# Designing a nanobody against a HalOD1 domain protein

The target is a HalOD1 output domain-containing protein from Haloarculaceae, possibly a single domain of it: MEHPKTLATSAEFVESVSPLEFDTESESFRATYHSGHDSTSLAVIAVVATALDREPQNLTPLQSVIEVDALDILMGSSTGPSNCDRISFAYHGFELTVTNEGVIKATSSRE

The starting binder is a nanobody of 113 residues: EVQLVESGGGVVQPGGSLRLSCVASRIPLSDYIMAWYRQTPGNQRDWLATIIRSGTTYYADSVKGRFTVSRDNAKNTVYLQMNSLRPEDTALYYCRDYLGDYWGQGTLVTVSS

Predicted structure:
Amino acid sequence: MEHPKTLATSAEFVESVSPLEFDTESESFRATYHSGHDSTSLAVIAVVATALDREPQNLTPLQSVIEVDALDILMGSSTGPSNCDRISFAYHGFELTVTNEGVIKATSSRE
Amino acid sequence: EVQLVESGGGVVQPGGSLRLSCVASRIPLSDYIMAWYRQTPGNQRDWLATIIRSGTTYYADSVKGRFTVSRDNAKNTVYLQMNSLRPEDTALYYCRDYLGDYWGQGTLVTVSS
């Protein structure tokens, strides 16, 4: 049914995002992606869209809550003097944590 | 105010089964990430299972294969089917909105011979 949109975005979406898992120790959703090749901001969107079962375009724009270019630069550098091991921010009721090793965790930001 | 009411607890012998229910007023549970927890005296609540809006389910290793979470949107109810119950499953069982703050009173499950 969603022919034009699906065709336009399927190859450009984040190919390396793993299936969404739930981690028992942190009680959080977890996925991995290839941070050296794929956009961190798009991977975050993919994780949240899957957890909420919403199309990415129906989410609050990520750029309204964080500087997406900065996020992509800080987490996507595979070489260079990055001192950012991880970054955390609130989005859609989750507390998102992204590591420089390509791990995205989303947990309840409440409690 | 949103209220979640757990029911279906009781006393059962090891190896038995129970089905717990979680019913909400004022909100459609189908719009939420719902989770089941349990608590024994003197301990923190332990996560057991989560069901997201698409119907995908996740389980703690301790209950995987024995417990099944499901949703009936027509009855605005989330269920926890518990099979092959063991004495260590004895606890007070809670459901909640994963992203919310509300905890109900829970429903007591006792597994004893």

The site spans the target's strand residues Phe22, Glu27, Phe29, Phe94 and Ser108, a helix carrying Ala51 and Leu52, and loops carrying Leu20, Asp53 and Arg110. The nanobody meets it with its three binding loops (CDR1 to CDR3) and part of its framework. Numbering is sequential along each chain and follows no antibody scheme.

Every structure and outcome here is computed, not measured. Each mutant is made from and compared with the best design so far, called the reference.

## 1. I33M and L99T

True or false: I33M with L99T changes binding very little?

Result: False; predicted binding deteriorates sharply. In the reference, binder Ile33 rests on target Phe29 and Phe94, and binder Leu99 on target Phe94 and Ser108. The mutant cannot be placed reliably. Disturbed hydrophobic packing is a plausible cause, but either substitution could be responsible.

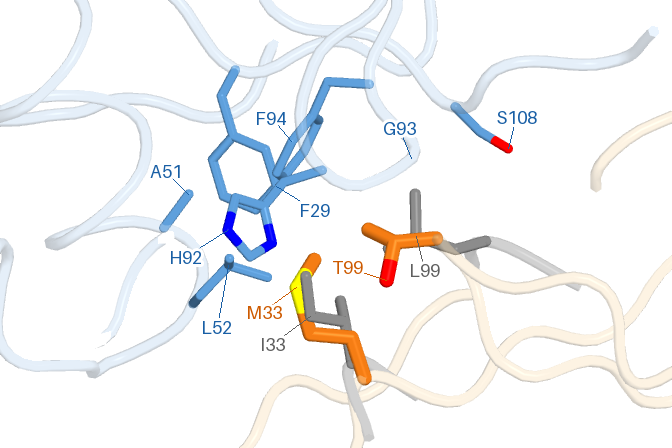
I33M and L99T near target Phe29, Phe94 and Ser108, with old side chains gray, new ones orange and target residues blue. Dashes in these pictures mark polar contacts in a single prediction; the discussion ignores those that don't recur across predictions.

## 2. G100N

What happens to binding when G100N is introduced?

Result: Predicted binding increases, and this mutant becomes the reference. Both glycine and asparagine at this CDR3 position only graze target Arg110, and binder Leu99 loses its contact with target Ser108. The contacts do not explain the gain.

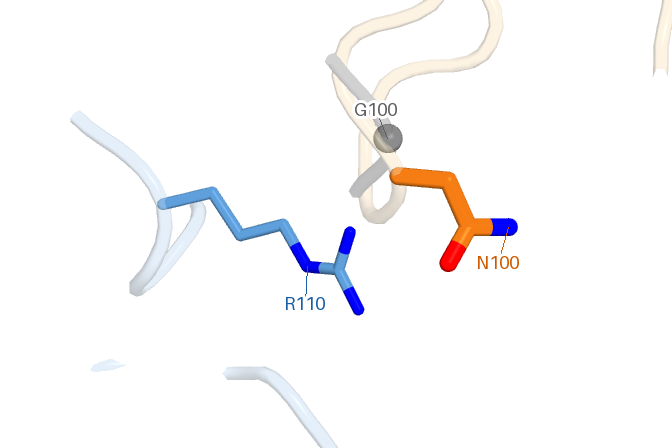
G100N beside target Arg110.

## 3. T50W

What outcome is expected for T50W relative to the reference?

Result: Binding is predicted to be severely impaired. Binder Thr50, in CDR2, just brushes target Phe22 and Phe29. With tryptophan there, no credible complex emerges, perhaps because its double ring needs more room than the interface offers.

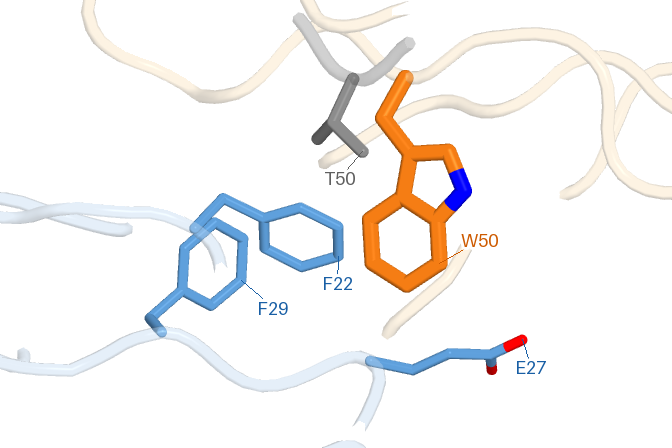
T50W near target Phe22, Glu27 and Phe29.

## 4. D101Y

Is the effect of D101Y on affinity positive, negative or null?

Result: About null in the prediction, so the reference stays. Tyrosine lies against target Arg110 as aspartate does, suggesting that this CDR3 position needs no negative charge. Elsewhere, gains and losses may cancel: binder Tyr98 picks up target Phe94, for example, while framework Tyr37 lets go of target Glu27.

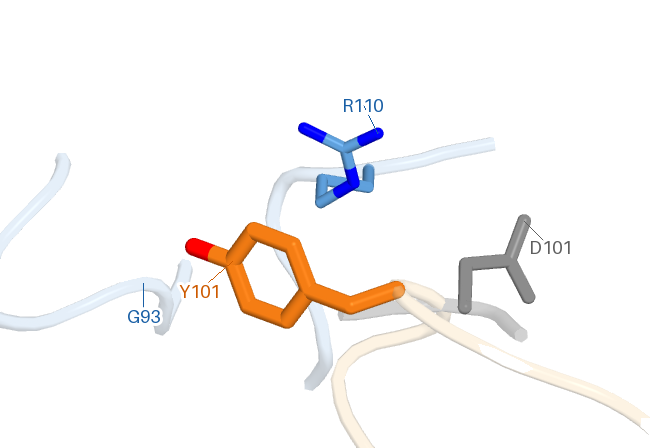
D101Y near target Gly93 and Arg110, with the old binder laid onto the new pose.

## 5. R96V and D101V

True or false: R96V with D101V leaves binding much as it is?

Result: False; modelled binding deteriorates. In the reference's CDR3, Arg96 lightly touches target Glu27 and Ser108, and Asp101 contacts target Arg110. Neither valine keeps a steady contact. These short, nonpolar side chains probably suit this polar edge poorly, though their effects cannot be separated.

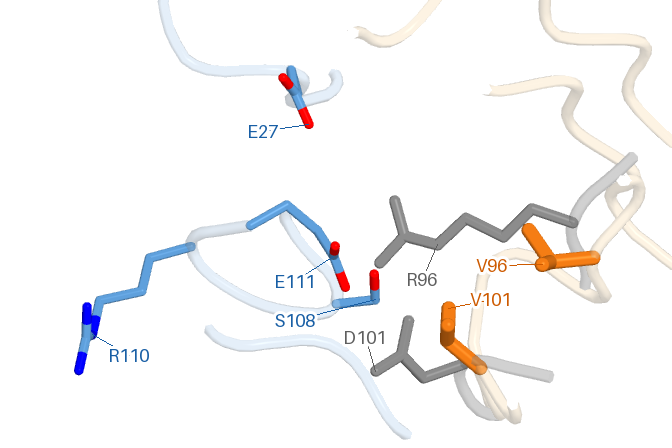
R96V and D101V near target Glu27, Ser108, Arg110 and Glu111.

## 6. I33V

Suppose I33V is introduced: what happens to binding?

Result: Predicted binding decreases greatly. Binder Ile33, in CDR1, sits against target Phe29 and Phe94. Valine is only one carbon smaller, yet the mutant finds no dependable position on the target. This suggests that the two rings call for a particular reach and shape as well as hydrophobicity.

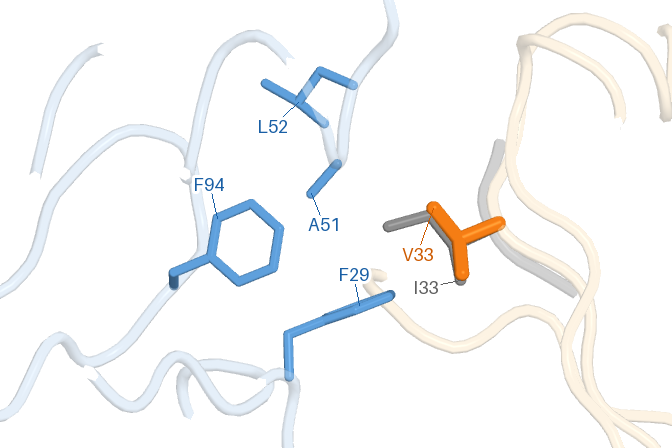
I33V among target Phe29, Ala51, Leu52 and Phe94.

## 7. R53I and D101Y

How is a mutant with R53I and D101Y expected to compare with the reference?

Result: Predicted binding is improved, and both substitutions are carried forward. In CDR2, Arg53 contacts target Leu52, whereas Ile53 contacts both Leu52 and Asp53 of the target. Binder Tyr101 keeps the contact with target Arg110, and binder Ile33 gains target Ala51.

Since D101Y alone changes little, R53I probably drives the gain. A compact hydrophobic side chain may suit the leucine better, and it removes a positive charge that lies near target Arg54 in the starting design.

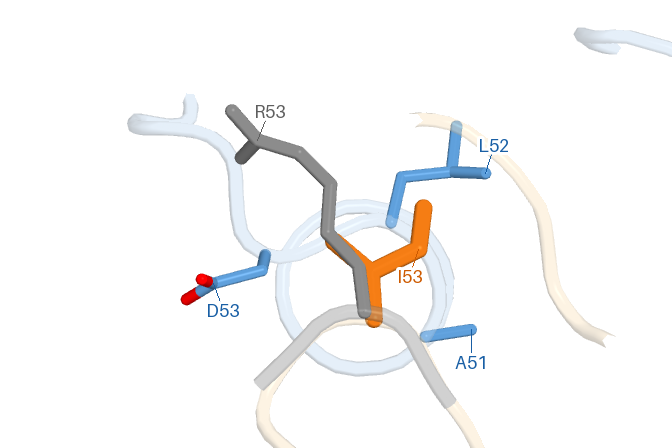
R53I beside target Ala51, Leu52 and Asp53.

## 8. Y98V

Does Y98V have a positive, negative or null effect on affinity?

Result: Strongly negative, as computed. Binder Tyr98, in CDR3, nestles against target Phe22, Phe29, Phe94 and Thr107, and hydrogen bonds to the target backbone at Glu27 and Ala106. The mutant yields no trustworthy complex, probably because valine is too small to span this aromatic cluster.

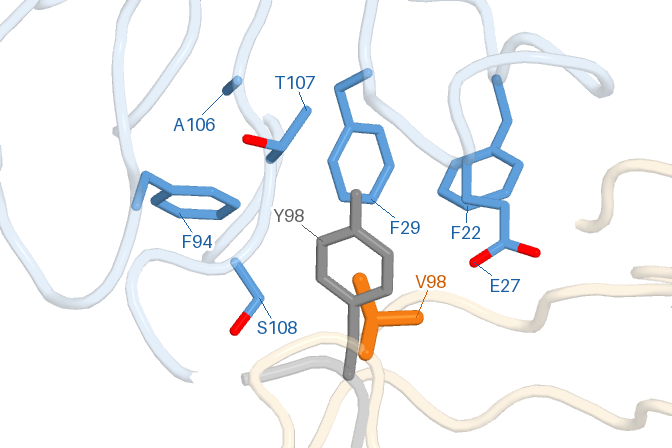
Y98V among target Phe22, Phe29, Phe94 and Thr107.

## 9. I53F

True or false: I53F makes little difference to binding?

Result: False; predicted binding deteriorates greatly. Binder Phe53 keeps target Leu52 and Asp53 and adds Ala51. However, binder Ser54 loses target Asp53, and binder Tyr58 loses target Phe29. The larger ring may displace CDR2, so that a local gain costs contacts along the loop.

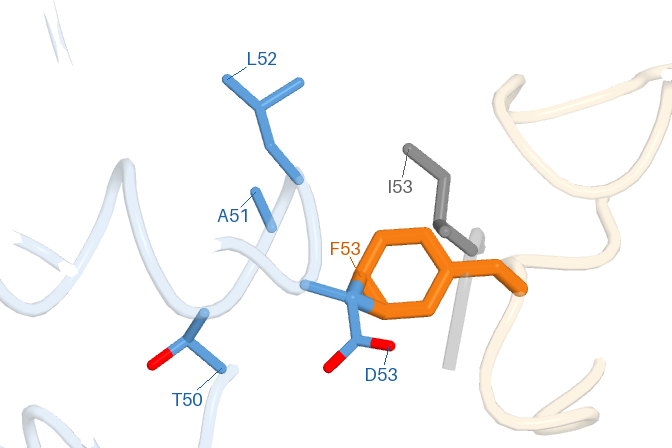
I53F beside target Thr50, Ala51, Leu52 and Asp53.

## 10. Y98F, L99F and Y101K

What happens to binding if Y98F, L99F and Y101K go in together?

Result: Predicted binding decreases. Binder Phe98 keeps the aromatic contacts but lacks tyrosine's hydrogen bonds to the backbone of target Glu27 and Ala106. Binder Phe99 covers target Gly93, Phe94 and Ser108, as leucine does. Lys101 loses the contact with target Arg110, possibly through charge repulsion, although this mutant cannot single out a cause.

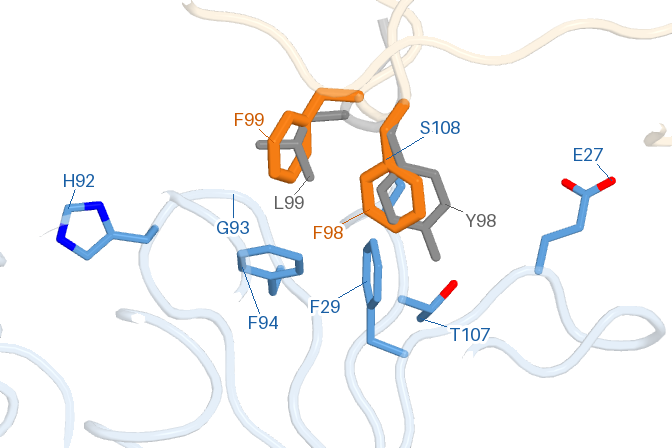
Y98F and L99F near target Phe29, Gly93, Phe94 and Ser108.

## 11. Y58M and Y101D

What is the expected outcome of Y58M with Y101D?

Result: Modelled binding is impaired relative to the reference. Met58, in CDR2, still lies along target Glu21, Phe22 and Phe29, but cannot make tyrosine's hydrogen bond to the backbone of target Leu20. Binder Asp101 hardly reaches target Arg110, despite the opposite charge, and binder Tyr98 loses target Phe94. Either substitution may contribute.

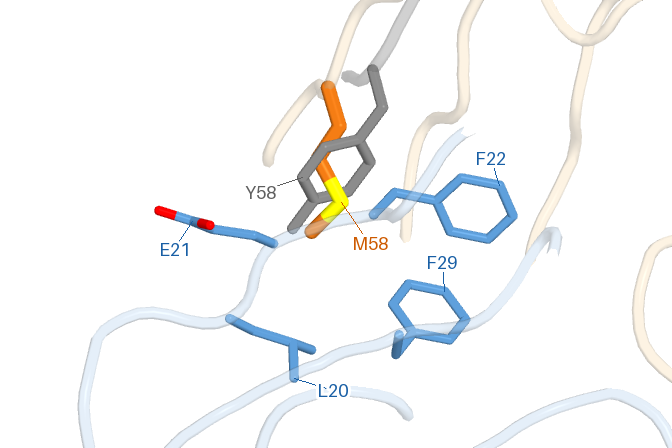
Y58M beside target Leu20, Glu21, Phe22 and Phe29.

## 12. P28N, Y98F and L99F

Is the combined effect of P28N, Y98F and L99F positive, negative or null?

Result: Positive for predicted affinity, and this mutant becomes the reference. Binder Phe98 holds the target's three phenylalanines, while binder Phe99 extends to target Leu52. Broader hydrophobic packing may outweigh the hydrogen bonds lost in CDR3. Position 28, in CDR1, makes no steady contact before or after.

Mutant 10 shares both phenylalanines, so the difference lies in keeping Tyr101, adding P28N, or both.

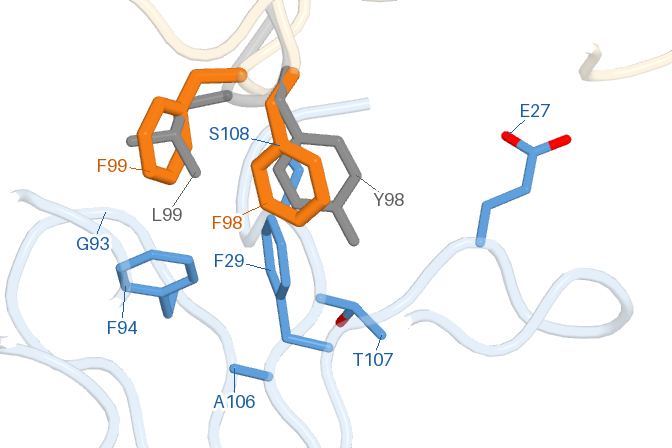
Y98F and L99F near target Phe29, Phe94, Thr107 and Ser108.

## 13. Y58A and Y101S

True or false: Y58A with Y101S hardly alters binding?

Result: False; computed binding deteriorates steeply. Binder Tyr58 runs along target Leu20, Glu21 and Phe22, and binder Tyr101 leans on target Arg110. With both rings replaced by small side chains, no convincing arrangement is found, presumably because too much contact surface is gone.

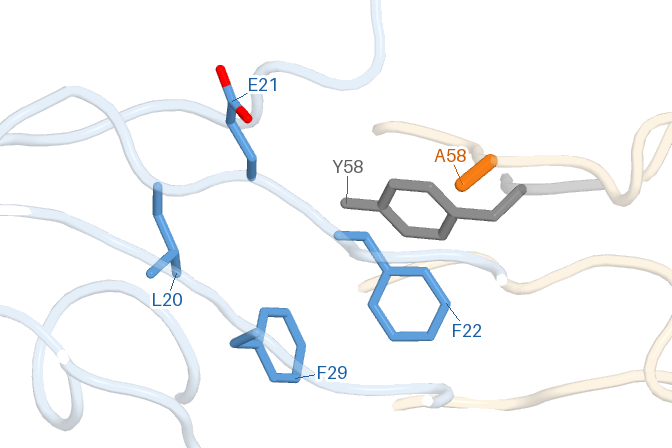
Y58A near target Leu20, Glu21, Phe22 and Phe29.

## 14. Y58N

What does introducing Y58N do to binding?

Result: Predicted binding decreases by a wide margin. Binder Asn58 retains only target Phe22, losing the contacts with Leu20 and Glu21 and the backbone hydrogen bond. Asparagine can form hydrogen bonds, but it appears too short to make this one.

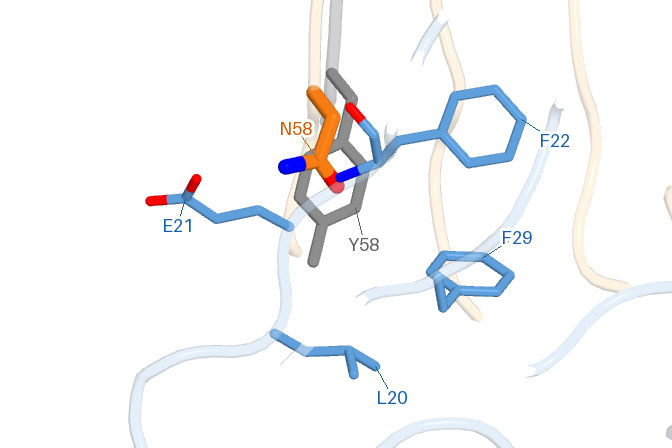
Y58N beside target Leu20, Glu21, Phe22 and Phe29.

## 15. I33T and Y58N

How is I33T with Y58N expected to fare against the reference?

Result: Predicted binding is heavily impaired. Polar threonine replaces the isoleucine resting on target Phe29, the tyrosine bonded to target Leu20 is gone, and the binder's placement becomes uncertain. Y58N is already very damaging alone, so the share due to I33T is unknown.

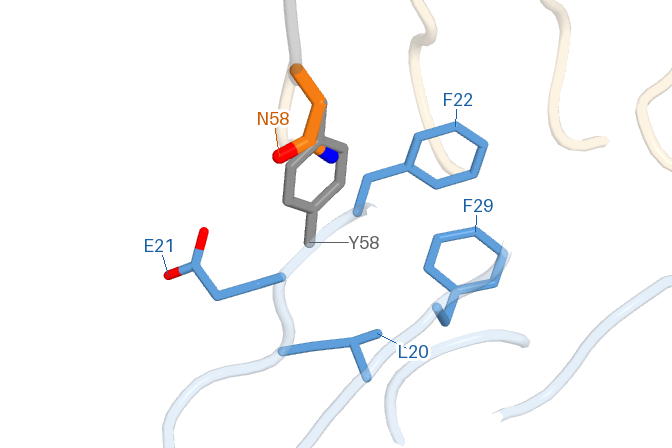
Y58N near target Leu20, Glu21 and Phe22, with the mutant laid onto the earlier design's pose.

## 16. I33M, T50Y and F98E

Do I33M, T50Y and F98E together have a positive, negative or null effect?

Result: The predicted effect is strongly negative. All three binder positions face target Phe29 in the reference, and the mutant gives no reliable complex. Glutamate would bring a charge into the aromatic cluster, tyrosine might crowd it, and methionine changes the shape offered to it. No one substitution can be blamed.

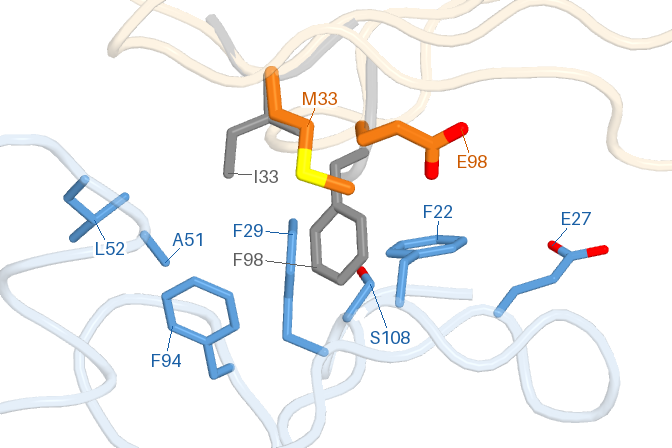
F98E and I33M near target Phe22, Phe29 and Phe94, with the mutant laid onto the earlier design's pose.

## 17. Y58L

True or false: Y58L changes binding very little?

Result: False; predicted binding is far weaker. Binder Leu58 touches target Phe22 and Phe29 but misses Leu20 and Glu21. In the framework, Tyr37 loses its hydrogen bond to target Glu27, and Trp47 its contact with that residue. Hydrophobicity alone seems unable to replace tyrosine's reach and hydroxyl.

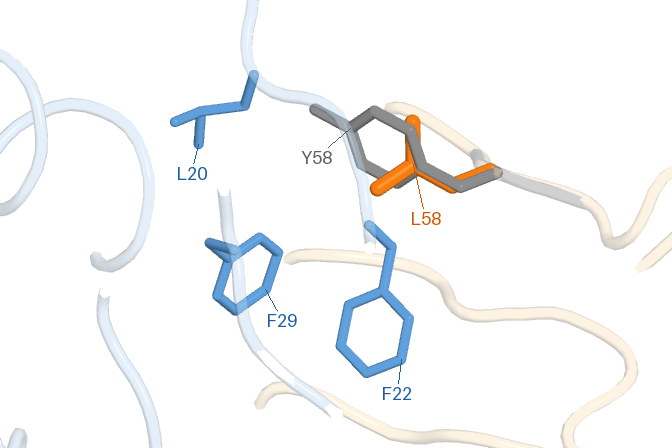
Y58L near target Leu20, Phe22 and Phe29, with the old binder laid onto the new pose.

## What this target wants

The best design is mutant 12, carrying P28N, R53I, Y98F, L99F, G100N and D101Y: EVQLVESGGGVVQPGGSLRLSCVASRINLSDYIMAWYRQTPGNQRDWLATIIISGTTYYADSVKGRFTVSRDNAKNTVYLQMNSLRPEDTALYYCRDFFNYYWGQGTLVTVSS

It is predicted to bind far better than the starting nanobody, and its interface is modelled with confidence.

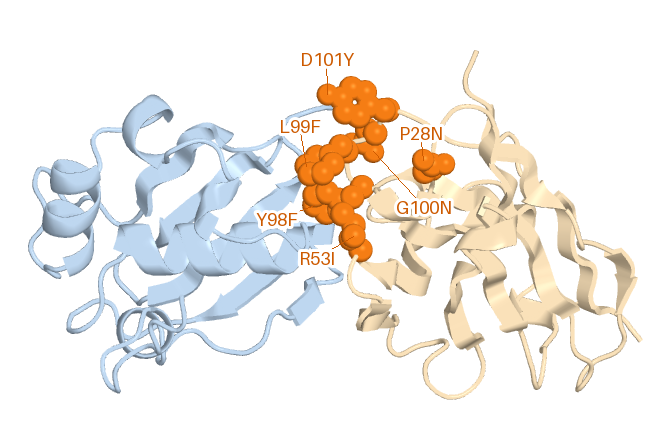
The final complex, with the target pale blue, the binder pale orange and side chains that differ from the start as orange spheres.

The predictions favor a closely fitted hydrophobic surface over target Phe22, Phe29 and Phe94. On the binder, that means isoleucine at 33 and an aromatic ring at 98, with Phe99, Trp47 and Ile52 alongside. They also favor tyrosine at 58, which combines packing with a hydrogen bond to the backbone of target Leu20; every mutant that replaces it fares worse.

At the edges, they favor binder Ile53 against target Leu52 and asparagine over glycine at 100, while Tyr101 is an acceptable partner for target Arg110. They disfavor smaller side chains at binder positions 33, 58 and 98, and bulky rings at 50 and 53. A charge at 98 or lysine at 101 also looks unfavorable, though each appears only alongside other substitutions.